# Designing a minibinder against a metal-sulfur cluster assembly factor

The target was a metal-sulfur cluster assembly factor from Ignavibacteriota.

Target sequence: MLTPEQITTLLRNVIDPEIGVNIVDLGLVYGVEVSESEIKITMTLTTPGCPMHDSIITWTENIIKKYAPDGNVMINLVWEPAWSPARIVPSVREELGI

Starting binder sequence: SELVEEFYEASEEFLEEAREAGREDLADQAEDFMEKQERKMEEYDDEDSEEFMRLMRRAIAFIQNLERILSQ

Here is the predicted structure of the unmutated complex.
Amino acid sequence: MLTPEQITTLLRNVIDPEIGVNIVDLGLVYGVEVSESEIKITMTLTTPGCPMHDSIITWTENIIKKYAPDGNVMINLVWEPAWSPARIVPSVREELGI
Amino acid sequence: SELVEEFYEASEEFLEEAREAGREDLADQAEDFMEKQERKMEEYDDEDSEEFMRLMRRAIAFIQNLERILSQ
Repeated sequence: MLTPEQITTLLRNVIDPEIGVNIVDLGLVYGVEVSESEIKITMTLTTPGCPMHDSIITWTENIIKKYAPDGNVMINLVWEPAWSPARIVPSVREELGI
Repeated sequence: SELVEEFYEASEEFLEEAREAGREDLADQAEDFMEKQERKMEEYDDEDSEEFMRLMRRAIAFIQNLERILSQ
């Protein structure tokens, strides 16, 4: 079973198509919990109701399933605390000019 | 249009490269994005409008981001 840190690294392969930044550097991943048989990703999205959100969730599930196939992945999508641009990694905010 | 040709060429080239590298996870993201992007493109009649050109530039940038990951 992969560690939470290894799973977080995998998630950098998932790009939010609206902003063009991976979901970890965007600050969308609030937590990664690994148990004996479950991998729980607590995450949010930038805007409720965006059509691309199903894709982001699916892409997240799929990369975990590819690299940790023995774990049952669970996406815990939350809206509290709300995401804001302040959660974006500072070096990436500088590149985006925000 | 020129941007539409660029988008499809970049996307097809990326899909080939990602699959050859065993990166089906990246190829899946590109394919899913392309399908949704094509639905958005159907909403426009004028491929020379600023709105359409902006849509296509963002789409090309998304594929370029995936390429950067693949090249790491």

All structures and binding effects described here were inferred by computation, and none was observed in an experiment.

## Round 1: E24->K

We looked at E24->K, and the predicted call was reduced binding relative to the template, meaning the best design so far. E24, in the binder's second helix, had formed a salt bridge with target K66. The lysine only grazed that residue. Reversing the charge probably cost a useful attraction, and the starting design remained the template.

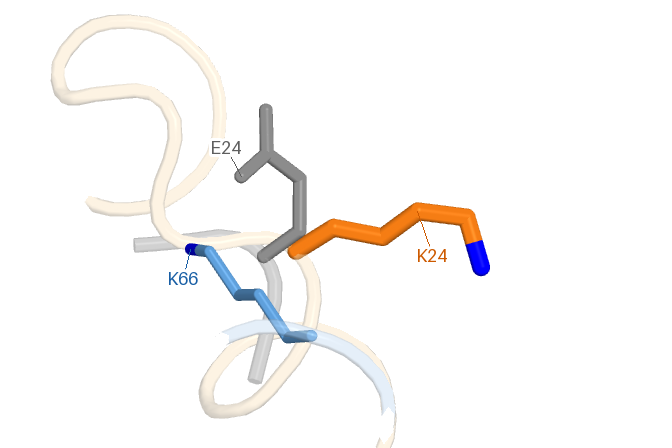
E24->K beside target K66, with the old side chain gray, the new one orange and target residues blue. The close-ups each come from a single predicted structure, whose polar contacts are dashed; the description keeps to bonds found in a majority of the models.

## Round 2: R23->Y

Computed for R23->Y: much weaker binding to the target. R23, in a binder loop, had hydrogen-bonded to target N13 while lying near the like charge of target K66. Tyrosine removed that charge, but the variant could not be placed reliably on the target. A rigid ring may have been a poor stand-in for arginine's long, flexible reach.

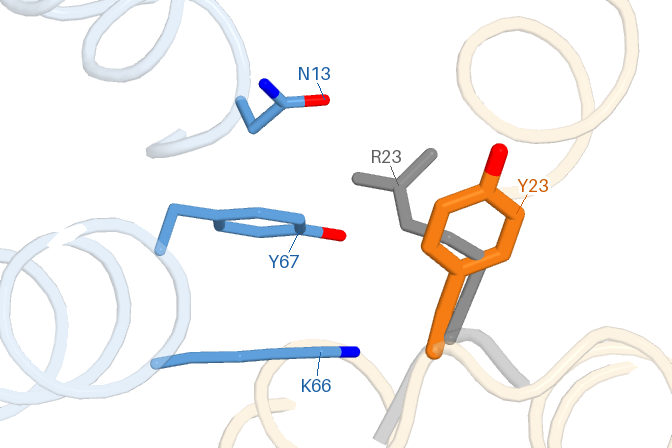
R23->Y laid onto the earlier design's pose, with target N13, K66 and Y67.

## Round 3: K36->R

Against the template, K36->R likely lost on predicted binding, and by a wide margin. K36, in the binder's second helix, had rested against target M52 and hydrogen-bonded to target S55. Arginine kept the positive charge, yet no dependable complex emerged. The contacts did not explain why so conservative a change cost so much.

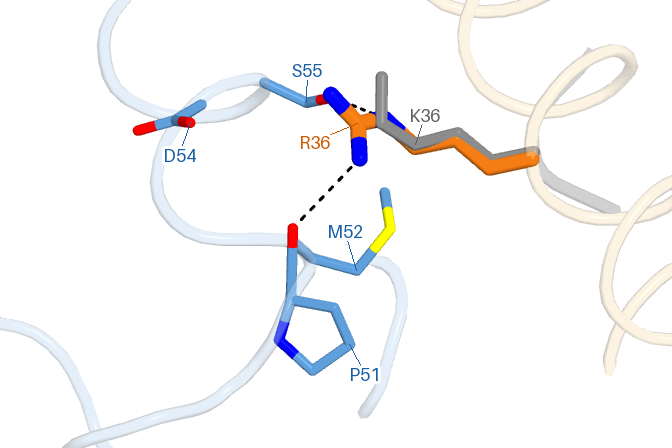
K36->R with target P51, M52, D54 and S55.

## Round 4: F33->N

Next came F33->N, which was predicted to reduce binding sharply. Binder F33, also in the second helix, had lain against P17 in a target loop, and with asparagine the binding arrangement became uncertain. Aromatic rings pair well with proline, so a small polar amide probably could not replace that nonpolar surface.

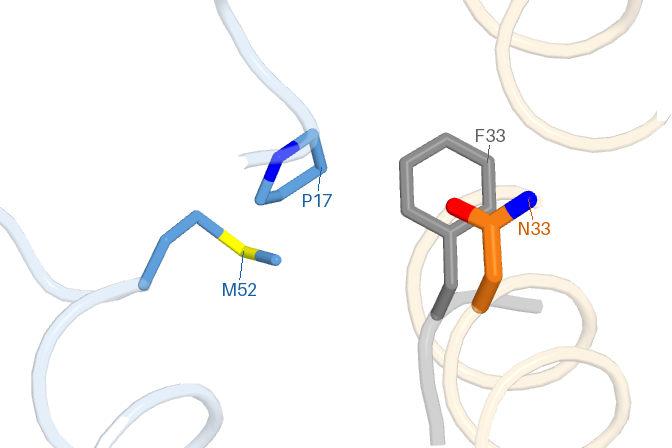
F33->N with target P17 and M52.

## Round 5: K36->I, F62->Y and I69->T

Computed for K36->I, F62->Y and I69->T together: far weaker binding, with no trustworthy placement. In the binder's third helix, F62 had nestled against target I15, P17 and W59, and I69 against target N13 and I15. Both substitutions brought hydroxyls to a largely nonpolar patch, while isoleucine at 36 could not hydrogen-bond to target S55. Any of these might have contributed.

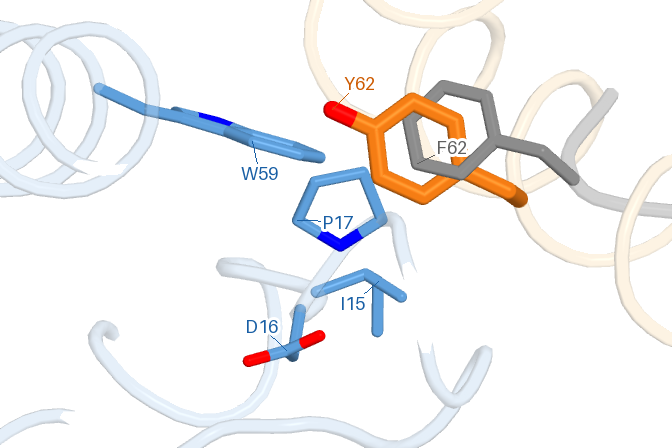
F62->Y with target I15, D16, P17 and W59.

## Round 6: Q29->D

Compared with the template, Q29->D likely lost heavily on modelled binding. Q29, in the binder's second helix, had hydrogen-bonded to the backbone of target N13 and leaned on target W59. The variant found no convincing pose. Aspartate is shorter, charged and has no side-chain hydrogen-bond donor, so it plausibly served neither role.

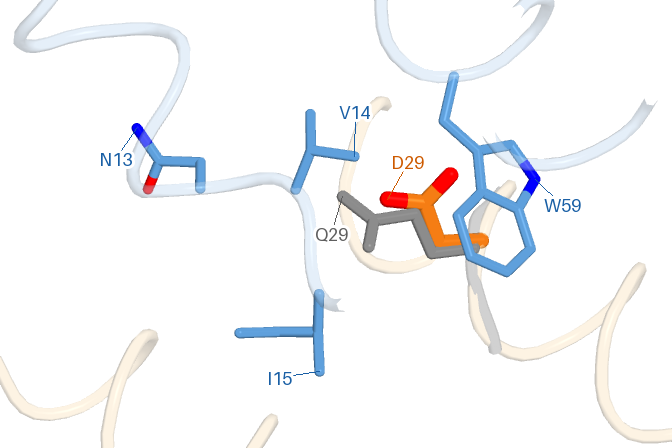
Q29->D laid onto the earlier design's pose, with target N13, V14, I15 and W59.

## Round 7: E24->Y

For E24->Y, the predicted call was reduced binding. Like the lysine of round 1, tyrosine gave up the salt bridge and hardly met target K66. Since a neutral and a positive replacement both fell short, loss of the acid seemed a better explanation than repulsion alone.

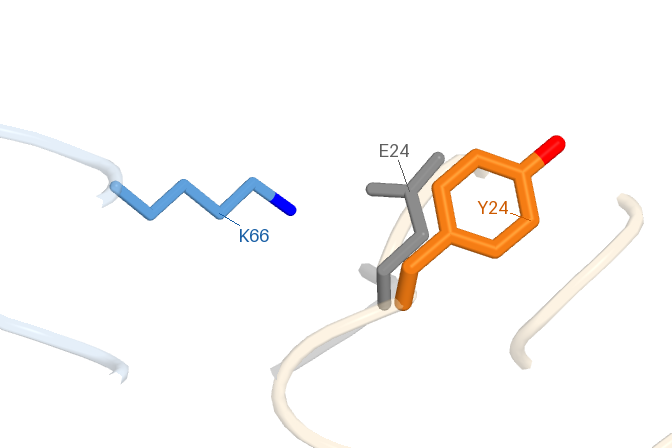
E24->Y beside target K66.

## Round 8: L26->F, D32->T and K36->V

Computed for L26->F, D32->T and K36->V: much weaker binding, and no reliable complex. All lay in the binder's second helix. L26 had only brushed target N13, whereas D32 had hydrogen-bonded to target S55 and W59 and rested on the latter. Threonine and valine branch close to the backbone and are less favorable in helices, but the loss could not be assigned to any one substitution.

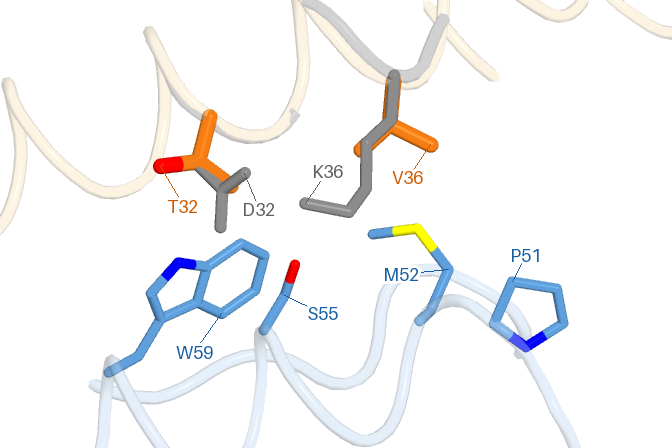
D32->T and K36->V laid onto the earlier design's pose, with target P51, M52, S55 and W59.

## Round 9: E24->D, Q29->A and F62->M

Against the template, E24->D with Q29->A and F62->M was predicted to lose badly, and its position on the target was unresolved. Aspartate shortened the acid facing target K66, alanine removed the amide that had bonded to target N13, and methionine replaced the ring against target I15, P17 and W59. Their separate costs remained unknown.

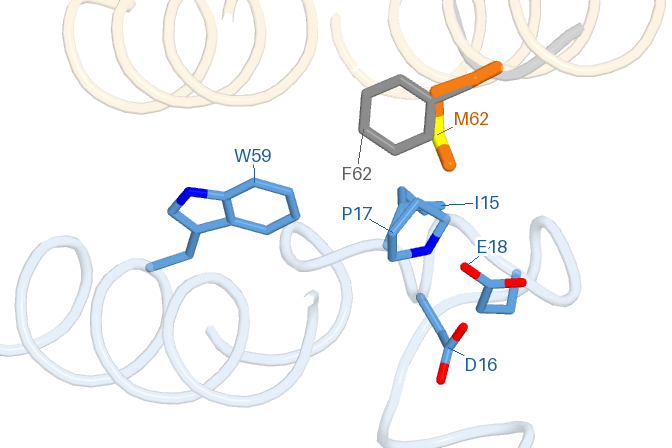
F62->M laid onto the earlier design's pose, with target I15, D16, P17, E18 and W59.

## Round 10: K36->Y

We then looked at K36->Y, which was predicted to enhance binding greatly. Tyrosine gave up lysine's hydrogen bond to target S55, but lay against both P51 and M52 in a target loop. Elsewhere, binder D32 lost its hydrogen bond to target S55, and binder K40 lost its salt bridge with target E18.

A flat ring covering proline and methionine was apparently worth more than those polar contacts. This variant became the template, carrying Y36 forward.

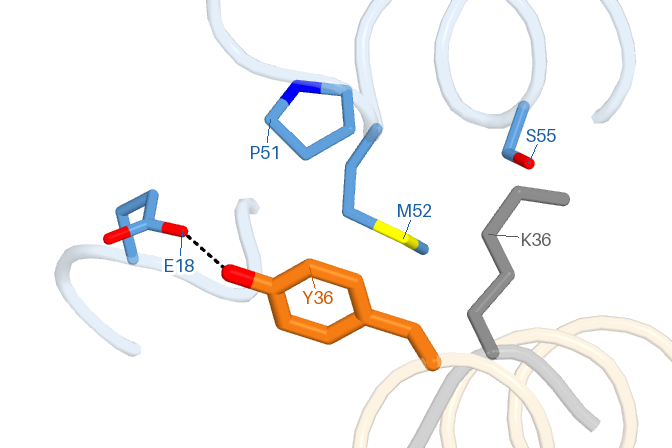
K36->Y with target E18, P51, M52 and S55.

## Round 11: I69->V

Computed for I69->V: essentially unaltered binding. Valine met target N13 and I15 just as isoleucine had, suggesting that this binder position could spare a methyl group. The template kept I69.

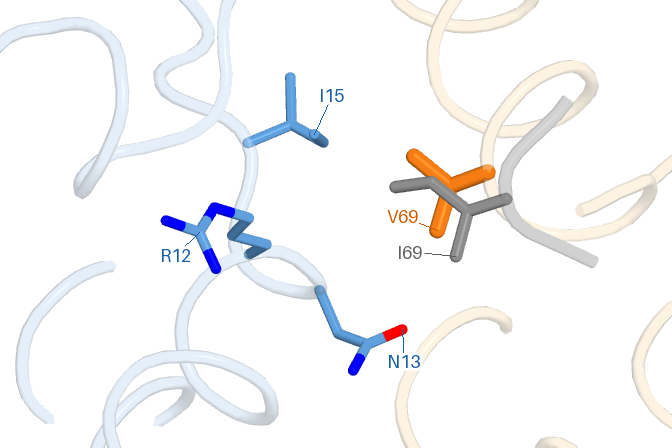
I69->V with target R12, N13 and I15.

## Round 12: R23->F, Q29->L and D32->Y

Set against the template, R23->F with Q29->L and D32->Y likely lost a great deal of predicted binding, and gave no credible pose. Binder R23 had hydrogen-bonded to target N13, Q29 to the backbone of target N13 and I15, and D32 to target W59. Phenylalanine and leucine side chains cannot form such bonds, and tyrosine is far bulkier than aspartate. The combination may have dismantled a polar network, though no single cause was isolated.

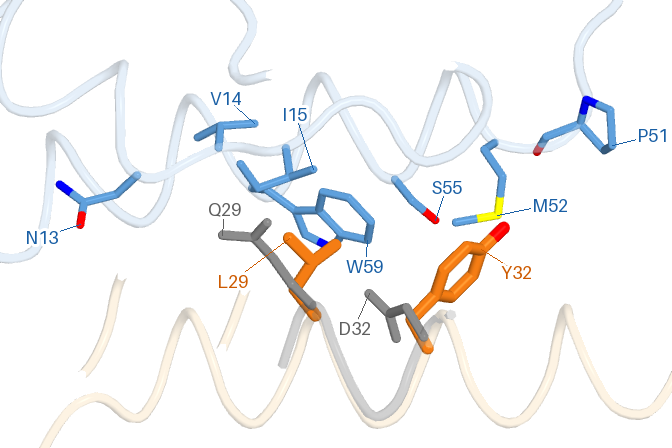
Q29->L and D32->Y laid onto the earlier design's pose, with target N13, I15, S55, W59 and nearby residues.

## Round 13: D28->E, Y36->H and N65->A

For D28->E, Y36->H and N65->A together, the predicted call was enhanced binding. In the binder's second helix, D28 had scarcely reached target W59 and N62, whereas the longer glutamate rested on W59 and hydrogen-bonded to N62. Histidine kept a ring against target P51 and M52. In the third helix, N65's hydrogen bond to the backbone of target G20 gave way to alanine's contact with target I15.

Longer reach and added nonpolar contact were both plausible benefits, but the credit belonged to the set. All three substitutions entered the template.

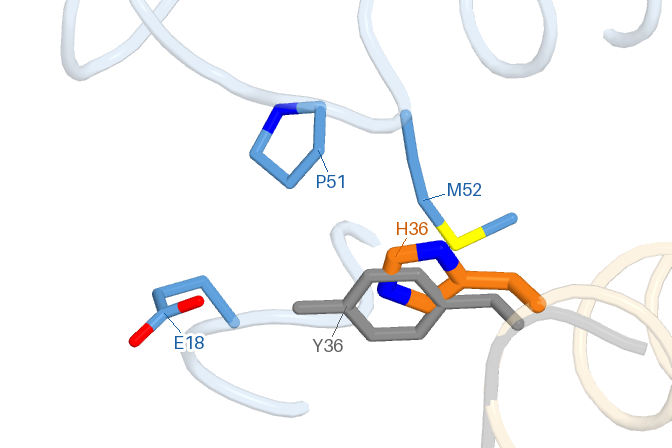
Y36->H with target E18, P51 and M52.

## Round 14: E28->V, D32->F and A65->Y

Computed for E28->V, D32->F and A65->Y: far weaker binding, with no settled placement. Valine and phenylalanine removed the binder groups that had hydrogen-bonded to target N62 and W59, respectively. Tyrosine put a large ring where alanine had sat against target I15. Lost bonds, crowding or both could have been responsible.

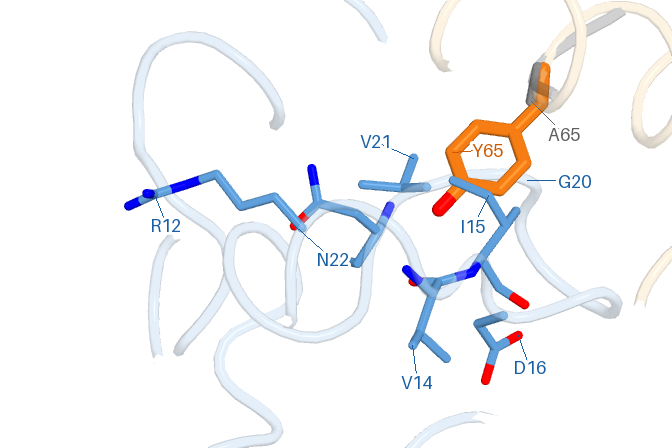
A65->Y laid onto the earlier design's pose, with target I15, D16, G20 and nearby residues.

## Round 15: G22->D

Against the template, G22->D likely tied on predicted binding. This binder loop residue hydrogen-bonded to target K66 through its backbone both before and after, which probably explained why a side chain made little difference. The template kept G22.

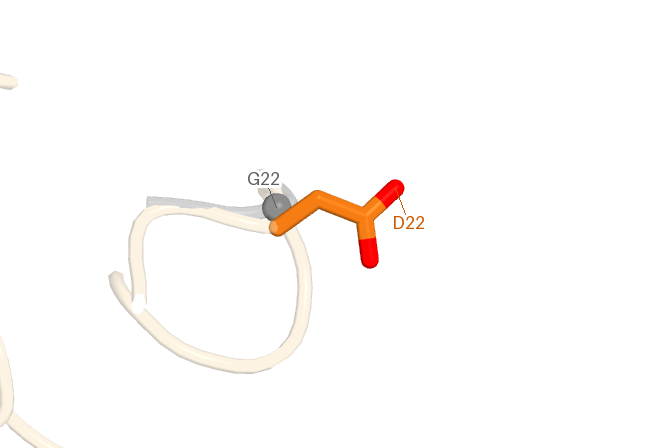
G22->D, with no target residue close enough to be drawn.

## Round 16: R23->Q

We looked at R23->Q, and the prediction was reduced binding. Glutamine lost the hydrogen bond to target N13 and made only glancing contact with target K66. K66 also lost its backbone bond from binder G22, its salt bridge with binder E24 and its packing against binder D25. Arginine thus seemed to help position this stretch of the binder despite the nearby like charge, in keeping with round 2.

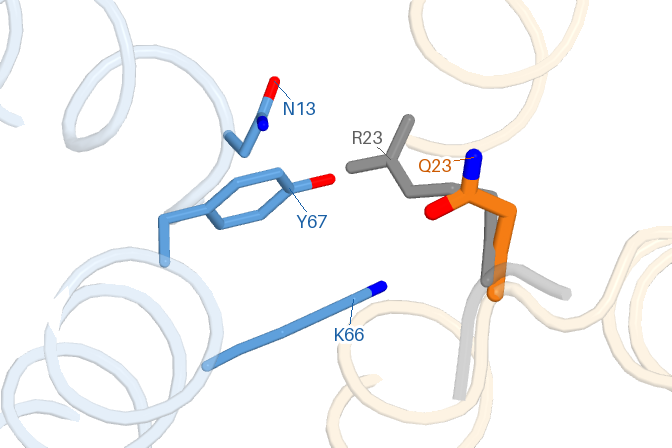
R23->Q with target N13, K66 and Y67.

## Round 17: G22->K, E24->K and Q29->M

Computed for G22->K, E24->K and Q29->M: much weaker binding, and no dependable pose. The lysines added positive charge near target K66 and removed E24's salt bridge, while methionine lacked the amide that had bonded to the backbone of target N13 and I15. E24->K alone had been unfavorable on an earlier template, but the shares of this larger loss were unclear.

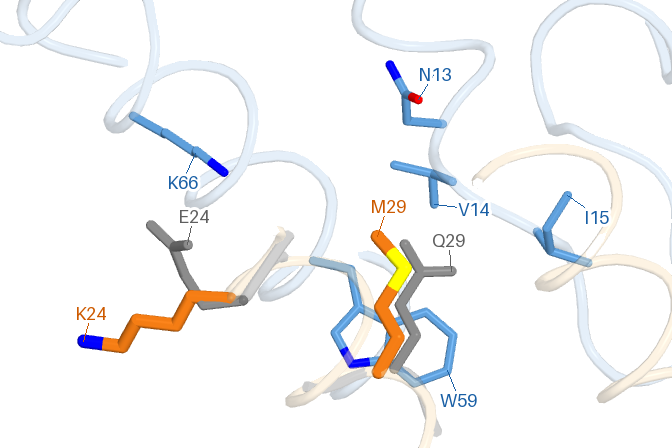
Q29->M and E24->K laid onto the earlier design's pose, with target N13, V14, I15, W59 and K66.

## Round 18: Q64->R

Relative to the template, Q64->R was predicted to tie on binding. Neither side chain at this position in the binder's third helix kept steady contact with the target, so the added charge presumably had little to act on. The template kept Q64.

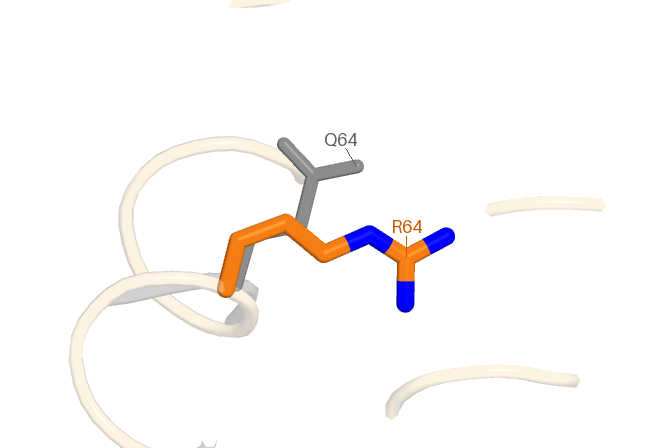
Q64->R, with no target residue close enough to be drawn.

## The final design

The best design was the template from round 13, which differed from the start by D28->E, K36->H and N65->A. Its modelled interface was confident, and its predicted binding was far better than that of the starting design.

Final binder sequence: SELVEEFYEASEEFLEEAREAGREDLAEQAEDFMEHQERKMEEYDDEDSEEFMRLMRRAIAFIQALERILSQ

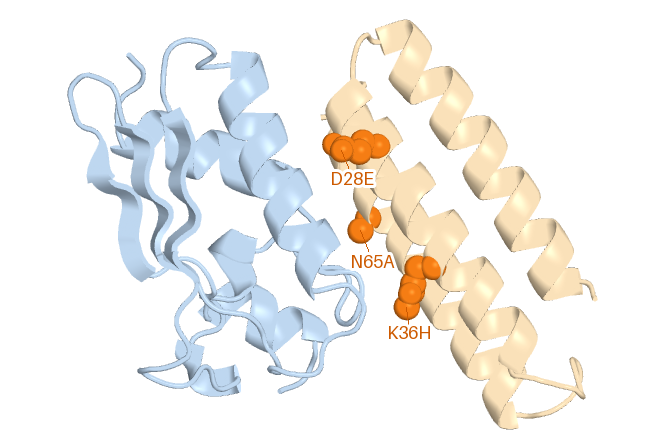
The whole final complex, with the target pale blue, the binder pale orange and side chains that differ from the start as orange spheres.

## What this target wants from a binder

The predictions favored nonpolar cover for the target's loops. A ring at binder position 36 suited target P51 and M52: tyrosine gave a large gain alone, and histidine served within the best combination. Binder F33 covered target P17, while F62 met target I15, D16, P17 and W59. Binder A65, L66 and I69 gathered around target I15, with valine tolerated at 69.

The predictions also favored polar side chains with the reach to meet their partners. Binder Q29 bonded to the backbone of target N13 and I15, D32 to target W59, and E28 to target N62, although E28 and D32 were never varied alone. Target K66 was best served by the acids at binder positions 24 and 25 and the backbone at 22, with binder R23 bonding to target N13 alongside.

The changes to avoid, by these predictions, were removing the acid at 24, replacing R23, putting aspartate at 29 or asparagine at 33, and using arginine at 36. Combinations that traded the hydrogen-bonding groups at 28, 29 or 32 for nonpolar side chains also fared poorly. The substitutions tried singly at 22 and 64 made little difference.